How do you grip a protein surface that mixes greasy side chains with charges of both signs? The site here, on a DUF5655 domain-containing protein from Sphingobacteriaceae, is made mostly of loops, with aromatic rings and a methionine set among arginines and aspartates. A binder has to cover the oily parts while making up for the water it strips from the charged ones.

The target: MKDRVIKNDWRTFDMPELCEVAKMNRALSKEEYQLLVCGFKPRDMDDRWFLYVQNDWVFLHRSWTGHCIFKLKLEVSSDNVILTDIHINRDSDQYRSVNLEADKDEVNSILTSLLGLIRSSFC

The starting design, an 83-residue helical minibinder: SRRSREERRRERLRRFEELREALLELLERANGEDERLREFFEHFERVRRKYERNPDAISDKEFEGLMEDVEFLITFFAKELSQ

Structure prediction before any mutation:
């Protein structure tokens, strides 16, 4: 059984108070949810994201800086798993993007890529 | 096109060289006394050589994110050395 990644597996800094909150509403399959809660620890410095899940939140940190760029609220029901809200770092000394829709696209791309990598670690 | 691809490659080389120069300046200011800065420089060099040798291994978007992170760390170390 593969151990779950936790916050202290990487050097991290918390999401700053200067952040933007928006709706995300990305549905996850049961398989995707099971993979996501395993988390992702960078294998080397080419992996630029550290991901862990804690208390129904998904945290995405840039691996080089440790800055929390995104965090997403998980809502788990008997029939559904949904990432409902996204919190986005808006401290320009940590993250330069200011475009909400581009950030949502970026998060979706990151999640898809990381889920693929997590899945491959079990094969 | 080959010209567009070659121009992109040269621009990335220039950006890596600019950041490398900034890091070398910080290393000189630290007089070899900052282990974290030294380790960061070694990581930067390994990543720079990898992507200069194989530019197709990183997308434009991922490359910009990498440059952003390096610049934030340069700023961090510059502030640390000024205190």
């Amino acid at each position: 059984m593969k151990d779950r990644v936790i916050k202290n597996d990487w050097r991290t800094f918390d999401m700053p108070e200067l952040c933007e909150v928006a709706k995300m509403n990305r549905a996850l399959s049961k398989e995707e949810y099971q993979l996501l809660v395993c988390g992702f620890k960078p294998r080397d410095m080419d992996d630029r994201w550290f991901l862990y899940v804690q208390n129904d939140w998904v945290f995405l940190h840039r691996s080089w800086t440790g800055h929390c760029i995104f965090k997403l609220k998980l809502e788990v029901s008997s029939d559904n798993v949904i990432l409902t809200d996204i919190h986005i770092n808006r401290d320009s000394d940590q993250y330069r993007s200011v475009n909400l829709e581009a950030d949502k696209d970026e998060v979706n791309s990151i999640l898809t890529s990381l889920l693929g990598l997590i899945r491959s670690s079990f094969c | 096109s080959r010209r567009s691809r070659e121009e992109r490659r040269r621009e990335r080389l220039r950006r890596f060289e600019e950041l490398r120069e900034a890091l070398l300046e910080l290393l000189e200011r630290a007089n070899g006394e900052d282990e974290r800065l030294r380790e960061f420089f070694e990581h930067f060099e390994r990543v720079r050589r990898k992507y200069e040798r194989n530019p197709d291994a990183i997308s434009d978007k991922e490359f910009e994110g990498l440059m952003e992170d390096v610049e934030f760390l340069i700023t961090f170390f510059a502030k640390e050395l000024s205190q």

All the structures and binding outcomes here come from computation, and none has been measured. Each mutant is built on the best design so far, the baseline, and compared with it.

At the outset, the binder's Phe40 and Val47 on helix 2, and Leu66, Val70 and Leu73 on helix 3, surround the target's Trp64. Helix 3 also presents Glu68, Asp69 and Glu71 to the target's Arg48, Arg62 and Arg96. Mutations always refer to the binder, and in each contact the binder's residue comes first.

The D69E/F72M mutant, on helix 3, comes out far behind in the prediction. Asp69 forms salt bridges with both Arg48 and Arg62, whereas the longer glutamate keeps only the one to Arg48. Phe72 lies along the target's loop from Ser92 to Arg96, and methionine covers just Gln94 to Arg96. Either loss could be responsible.

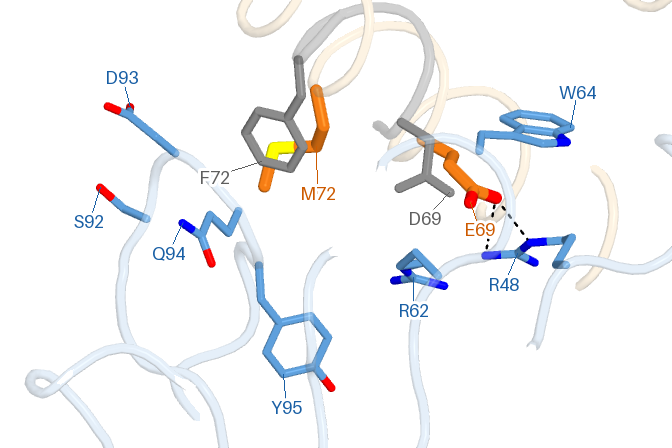
D69E/F72M beside the target's Arg48, Arg62, Trp64 and Ser92 to Tyr95, with old side chains in gray, new ones in orange and target residues in blue. Dashes in these pictures mark polar contacts in a single prediction; the text goes by what most predictions agree on, which may be fewer bonds.

H43W, on helix 2, is inferior by the score. His43 rests against Met45, and tryptophan adds contact with Trp64 and a hydrogen bond to Asp46. But Phe40 and Val47 both lose touch with Trp64, so the larger ring may be displacing its neighbours.

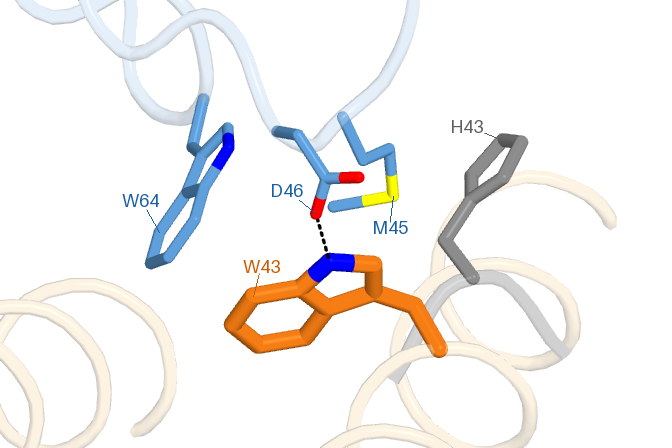
H43W with the target's Met45, Asp46 and Trp64.

With E68D/D69N, the design falls far behind in the prediction and cannot be placed reliably on the target. One mutation shortens the acid that reaches Arg62, and the other neutralizes the acid that bridges Arg48 and Arg62. Weakened pairing with these arginines is a plausible cause, though the two effects cannot be separated.

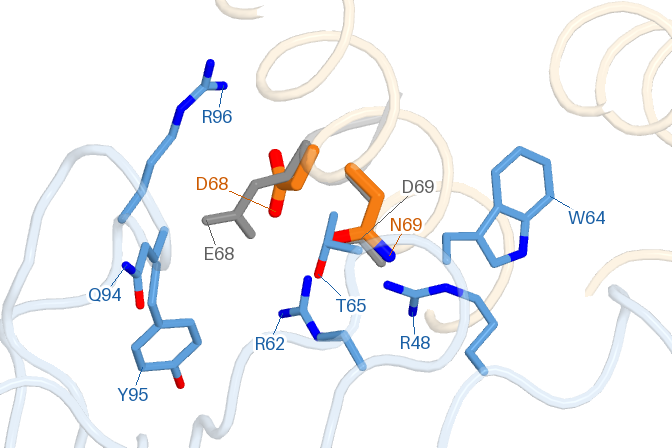
E68D/D69N laid onto the baseline's pose, near the target's Arg48, Arg62 and Arg96.

E62D comes out behind in the prediction. The binder's Glu62, on helix 3, only grazes Arg48, and the shorter aspartate has no lasting contact. Elsewhere, Leu66 comes off Arg48 and Lys61 stops packing against Glu106. It is unclear why so peripheral a change has this effect.

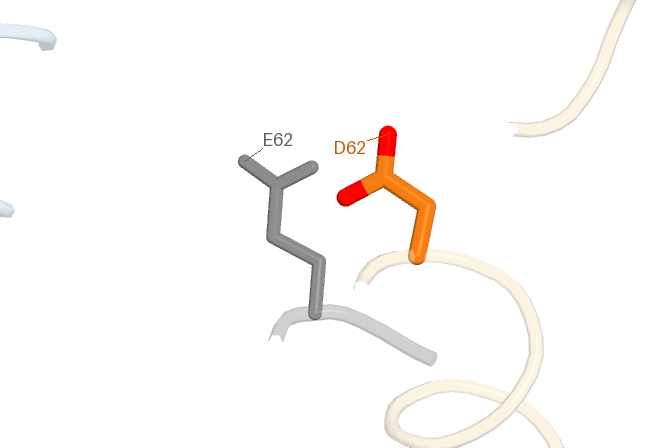
E62D, with no target residue close enough to be drawn.

The charge reversal E68R is far inferior by the score, leaving no trustworthy model of the complex. Glu68 pairs with Arg62 and lies against Arg96, so an arginine in its place probably meets repulsion from both.

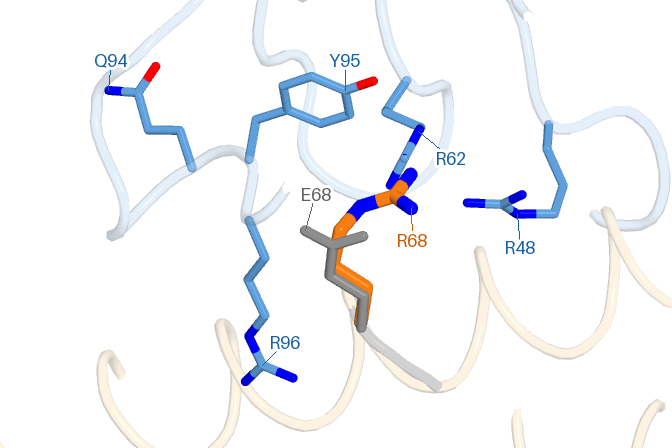
E68R laid onto the baseline's pose, near the target's Arg48, Arg62 and Arg96.

E68Q comes out ahead in the prediction and becomes the baseline. Glutamine gives up the salt bridge to Arg62 but keeps the hydrogen bond to the Arg96 backbone, adds another to the Ser92 backbone and packs against Tyr95. Phe72, meanwhile, trades much of its loop contact for His67. An amide has glutamate's reach, can both donate and accept hydrogen bonds, and costs less to pull out of water, which may explain its advantage.

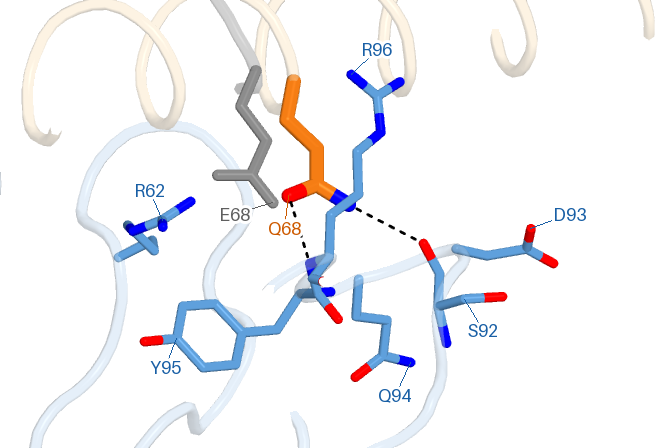
E68Q with the target's Arg62 and Ser92 to Arg96.

Placing a ring on helix 3 with G65Y gives a mutant that is inferior by the score. Tyrosine reaches Trp49, Arg62 and Glu106, but the backbone hydrogen bond from position 65 moves from Arg48 to Arg62. Gln68 also loses Ser92 and Tyr95. Glycine's lack of a side chain may be what lets the helix sit properly here.

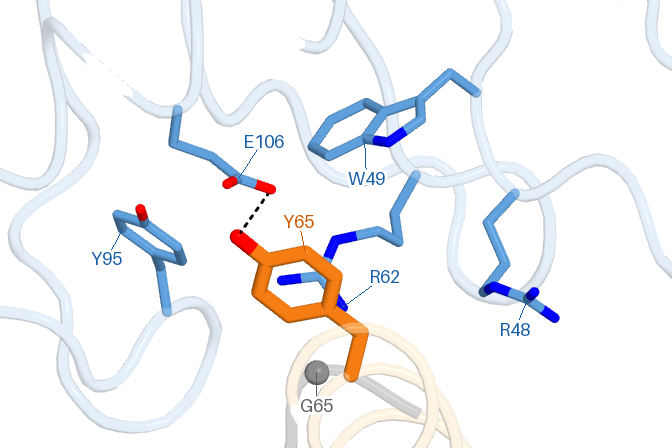
G65Y with the target's Arg48, Trp49, Arg62 and Glu106.

F72E is superior by the score and is carried forward. In this baseline Phe72 packs only on His67, while glutamate forms a salt bridge with Arg62 and touches Gln94. The whole binder shifts: Gln68 now hydrogen-bonds to Arg48, His43 hydrogen-bonds to Asp46 and Phe40 gains Met45, although Val47 leaves Trp64. The likely gain is an acidic partner for Arg62 in place of an underused ring, but the new pose may contribute too.

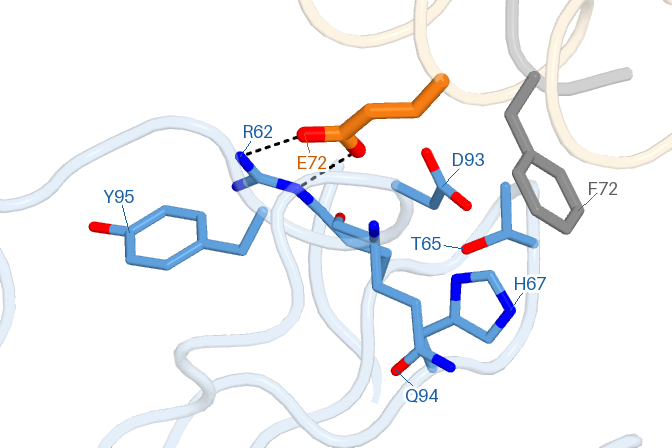
F72E with the target's Arg62, His67 and Gln94.

Next, L66Y/L73I comes out behind in the prediction. Both of these helix 3 leucines pack against Trp64. Isoleucine keeps that contact, but tyrosine finds no stable partner, and the Val70 contact with Trp64 and the Gln68 bond to Arg48 both disappear. The contacts point toward a poorly fitting tyrosine, though neither mutation is tested alone.

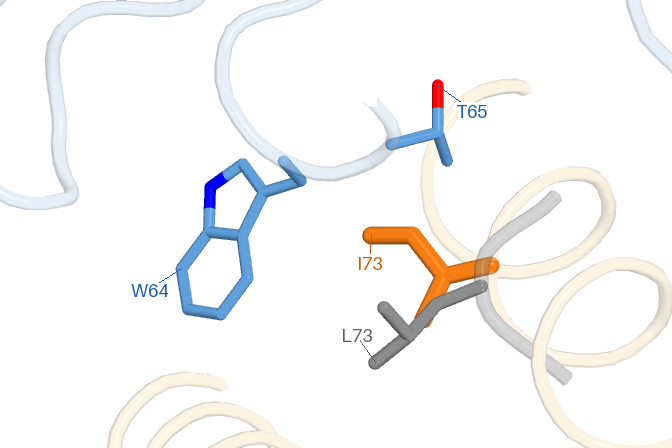
L73I with the target's Trp64 and Thr65.

R36W/E71W is inferior by the score. On helix 2, Arg36 hydrogen-bonds to the Trp64 backbone but sits close to the like-charged Arg11; tryptophan instead packs on Met45 and Trp64. On helix 3, Glu71's salt bridge to Arg96 gives way to a glancing touch. His43 and Leu66 also lose Trp64, so the new packing comes at a price.

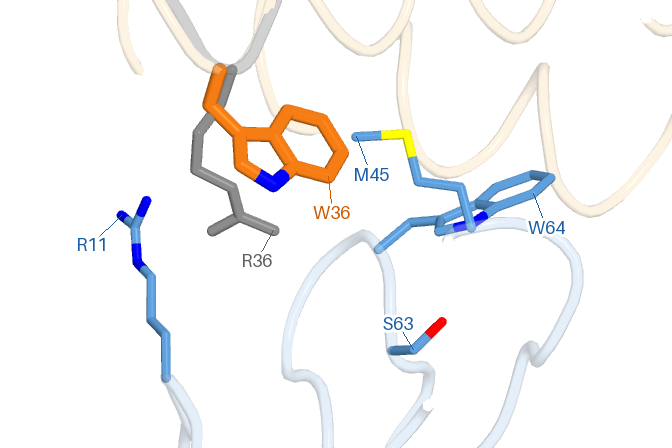
R36W with the target's Arg11, Met45 and Trp64.

The prediction puts E39Y/E71W far behind. Glu39, on helix 2, hardly reaches Met45, whereas tyrosine packs against it, and Trp71 now lies on Arg96. Once more the salt bridge to Arg96 is gone, along with the Gln68 bond to Arg48 and Leu66's contact with Trp64. Two setbacks sharing E71W suggest that a ring is a poor substitute for this acid, without isolating it.

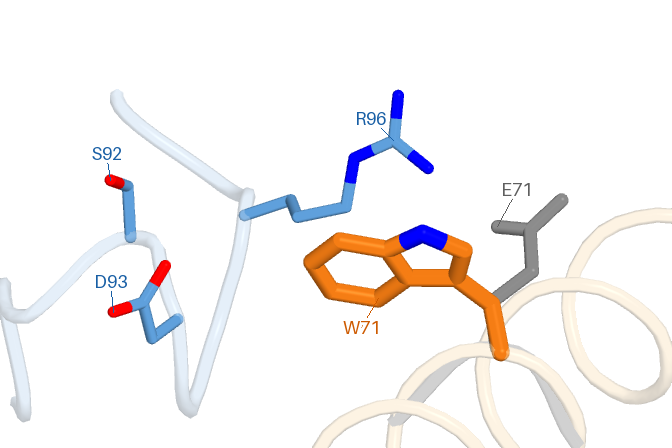
E71W with the target's Ser92, Asp93 and Arg96.

G65D comes out behind in the prediction. Like tyrosine, aspartate moves the backbone hydrogen bond from Arg48 to Arg62, and it also brings a negative charge close to the target's Glu106. That two such different side chains cause the same switch supports the idea that this spot suits glycine.

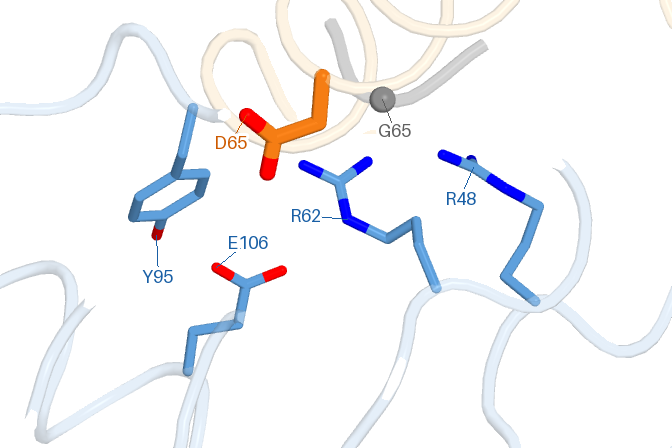
G65D near the target's Arg48, Arg62 and Glu106, with the old binder laid onto the new pose.

The pair R36E/T75I is superior by the score and becomes the baseline. Glu36 gives up the bond to the Trp64 backbone but turns a repulsion from Arg11 into a salt bridge. Glu80 loses its own bridge to Arg11, while Phe76 gains packing there. On helix 3, isoleucine touches Asp93 just as threonine does. The charge reversal offers the clearer explanation, although isoleucine, which suits a helix better than threonine, may also help.

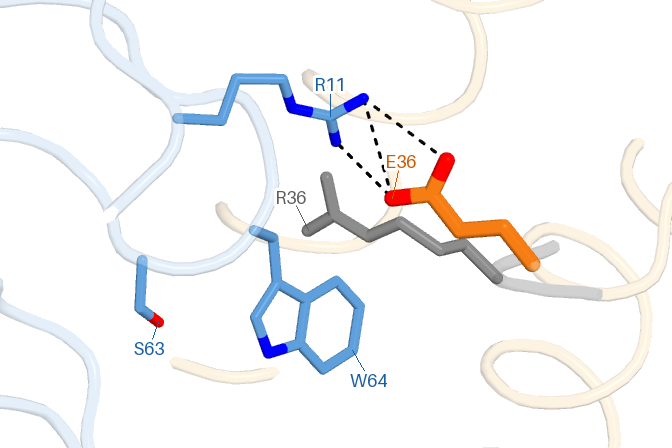
R36E with the target's Arg11, Ser63 and Trp64.

E71Q/L73P lands far behind in the prediction. Gln71 merely brushes Arg96, with no salt bridge. Pro73 still touches Trp64 and adds Thr65, but proline lacks the backbone NH that a helix needs and could distort helix 3. The hydrogen bonds from His43 to Asp46 and Gln68 to Arg48 are lost as well. Both mutations are plausible liabilities.

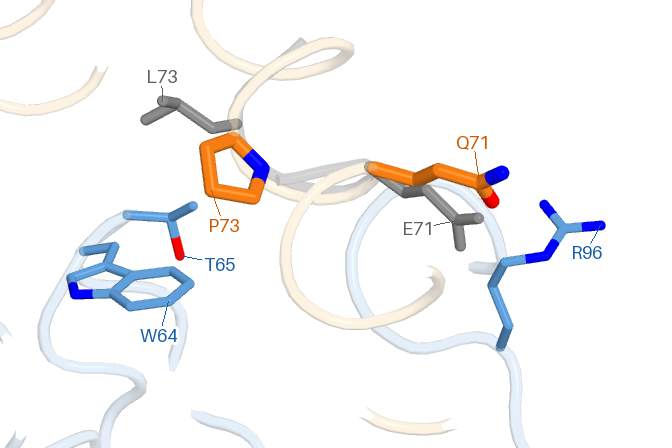
E71Q/L73P with the target's Trp64, Thr65 and Arg96.

R5K/L19Y comes out about level in the prediction, so the baseline stays. Both positions are on helix 1, and neither engages the target before or after. Some contacts elsewhere change, including the loss of Leu66 on Trp64 and the His43 bond to Asp46, a reminder that one missing contact need not decide an outcome.

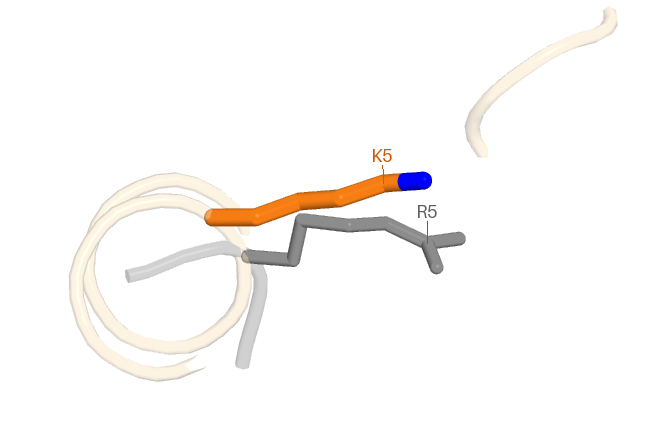
R5K, with no target residue near enough to be drawn.

Restoring the original acid with Q68E is far inferior by the score. Glutamate replaces the hydrogen bond to Arg48 with salt bridges to both Arg48 and Arg62, yet His43 loses Asp46 and Trp64, and Phe76 loses Arg11. With Asp69 and Glu72 already serving those arginines, another acid may crowd the patch with charge and pull the binder out of position.

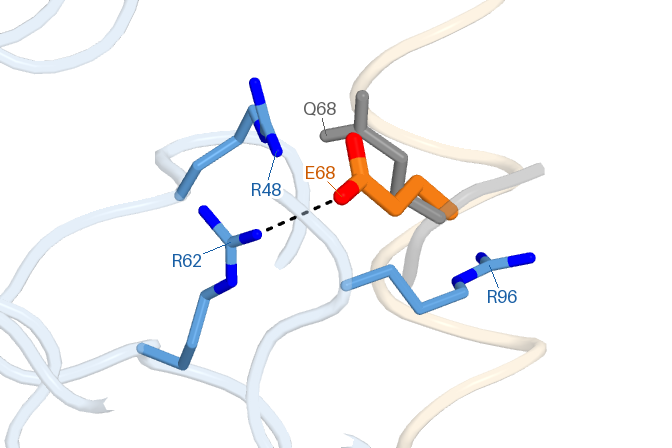
Q68E with the target's Arg48, Arg62 and Arg96.

The best design overall carries R36E/E68Q/F72E/T75I. It comes out far ahead of the start in the prediction, and its interface is modelled with confidence.

Its sequence: SRRSREERRRERLRRFEELREALLELLERANGEDEELREFFEHFERVRRKYERNPDAISDKEFEGLMQDVEELIIFFAKELSQ

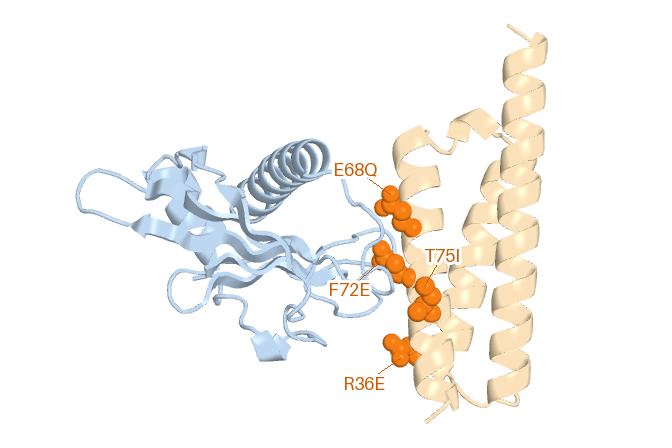
The final complex, with the target in pale blue, the binder in pale orange and side chains that differ from the start as orange spheres.

What does this target want? The predictions favor a snug, largely hydrophobic cradle for its Trp64, built from the binder's Phe40, His43, Leu66, Val70 and Leu73, with Phe40 and His43 also covering Met45. At the edge, Phe76 packs against the target's Arg11, Phe13 and Thr65, while Ile75 and Lys79 meet Asp93, the lysine through a salt bridge.

Around that core, they favor one acid for each of four target arginines: Glu36 for Arg11, Asp69 for Arg48, Glu72 for Arg62 and Glu71 for Arg96. Binder position 68 does best as a neutral glutamine, and position 65 as a glycine whose backbone bonds to Arg48.

They disfavor either charge at 68, side chains at 65 and tryptophan at 43. On the weaker evidence of paired mutations, it also seems best to avoid replacing Asp69 or Glu71, putting tyrosine at 66 or placing proline in helix 3. Extra rings and salt bridges tend not to improve predicted binding when they unsettle the contacts already in place.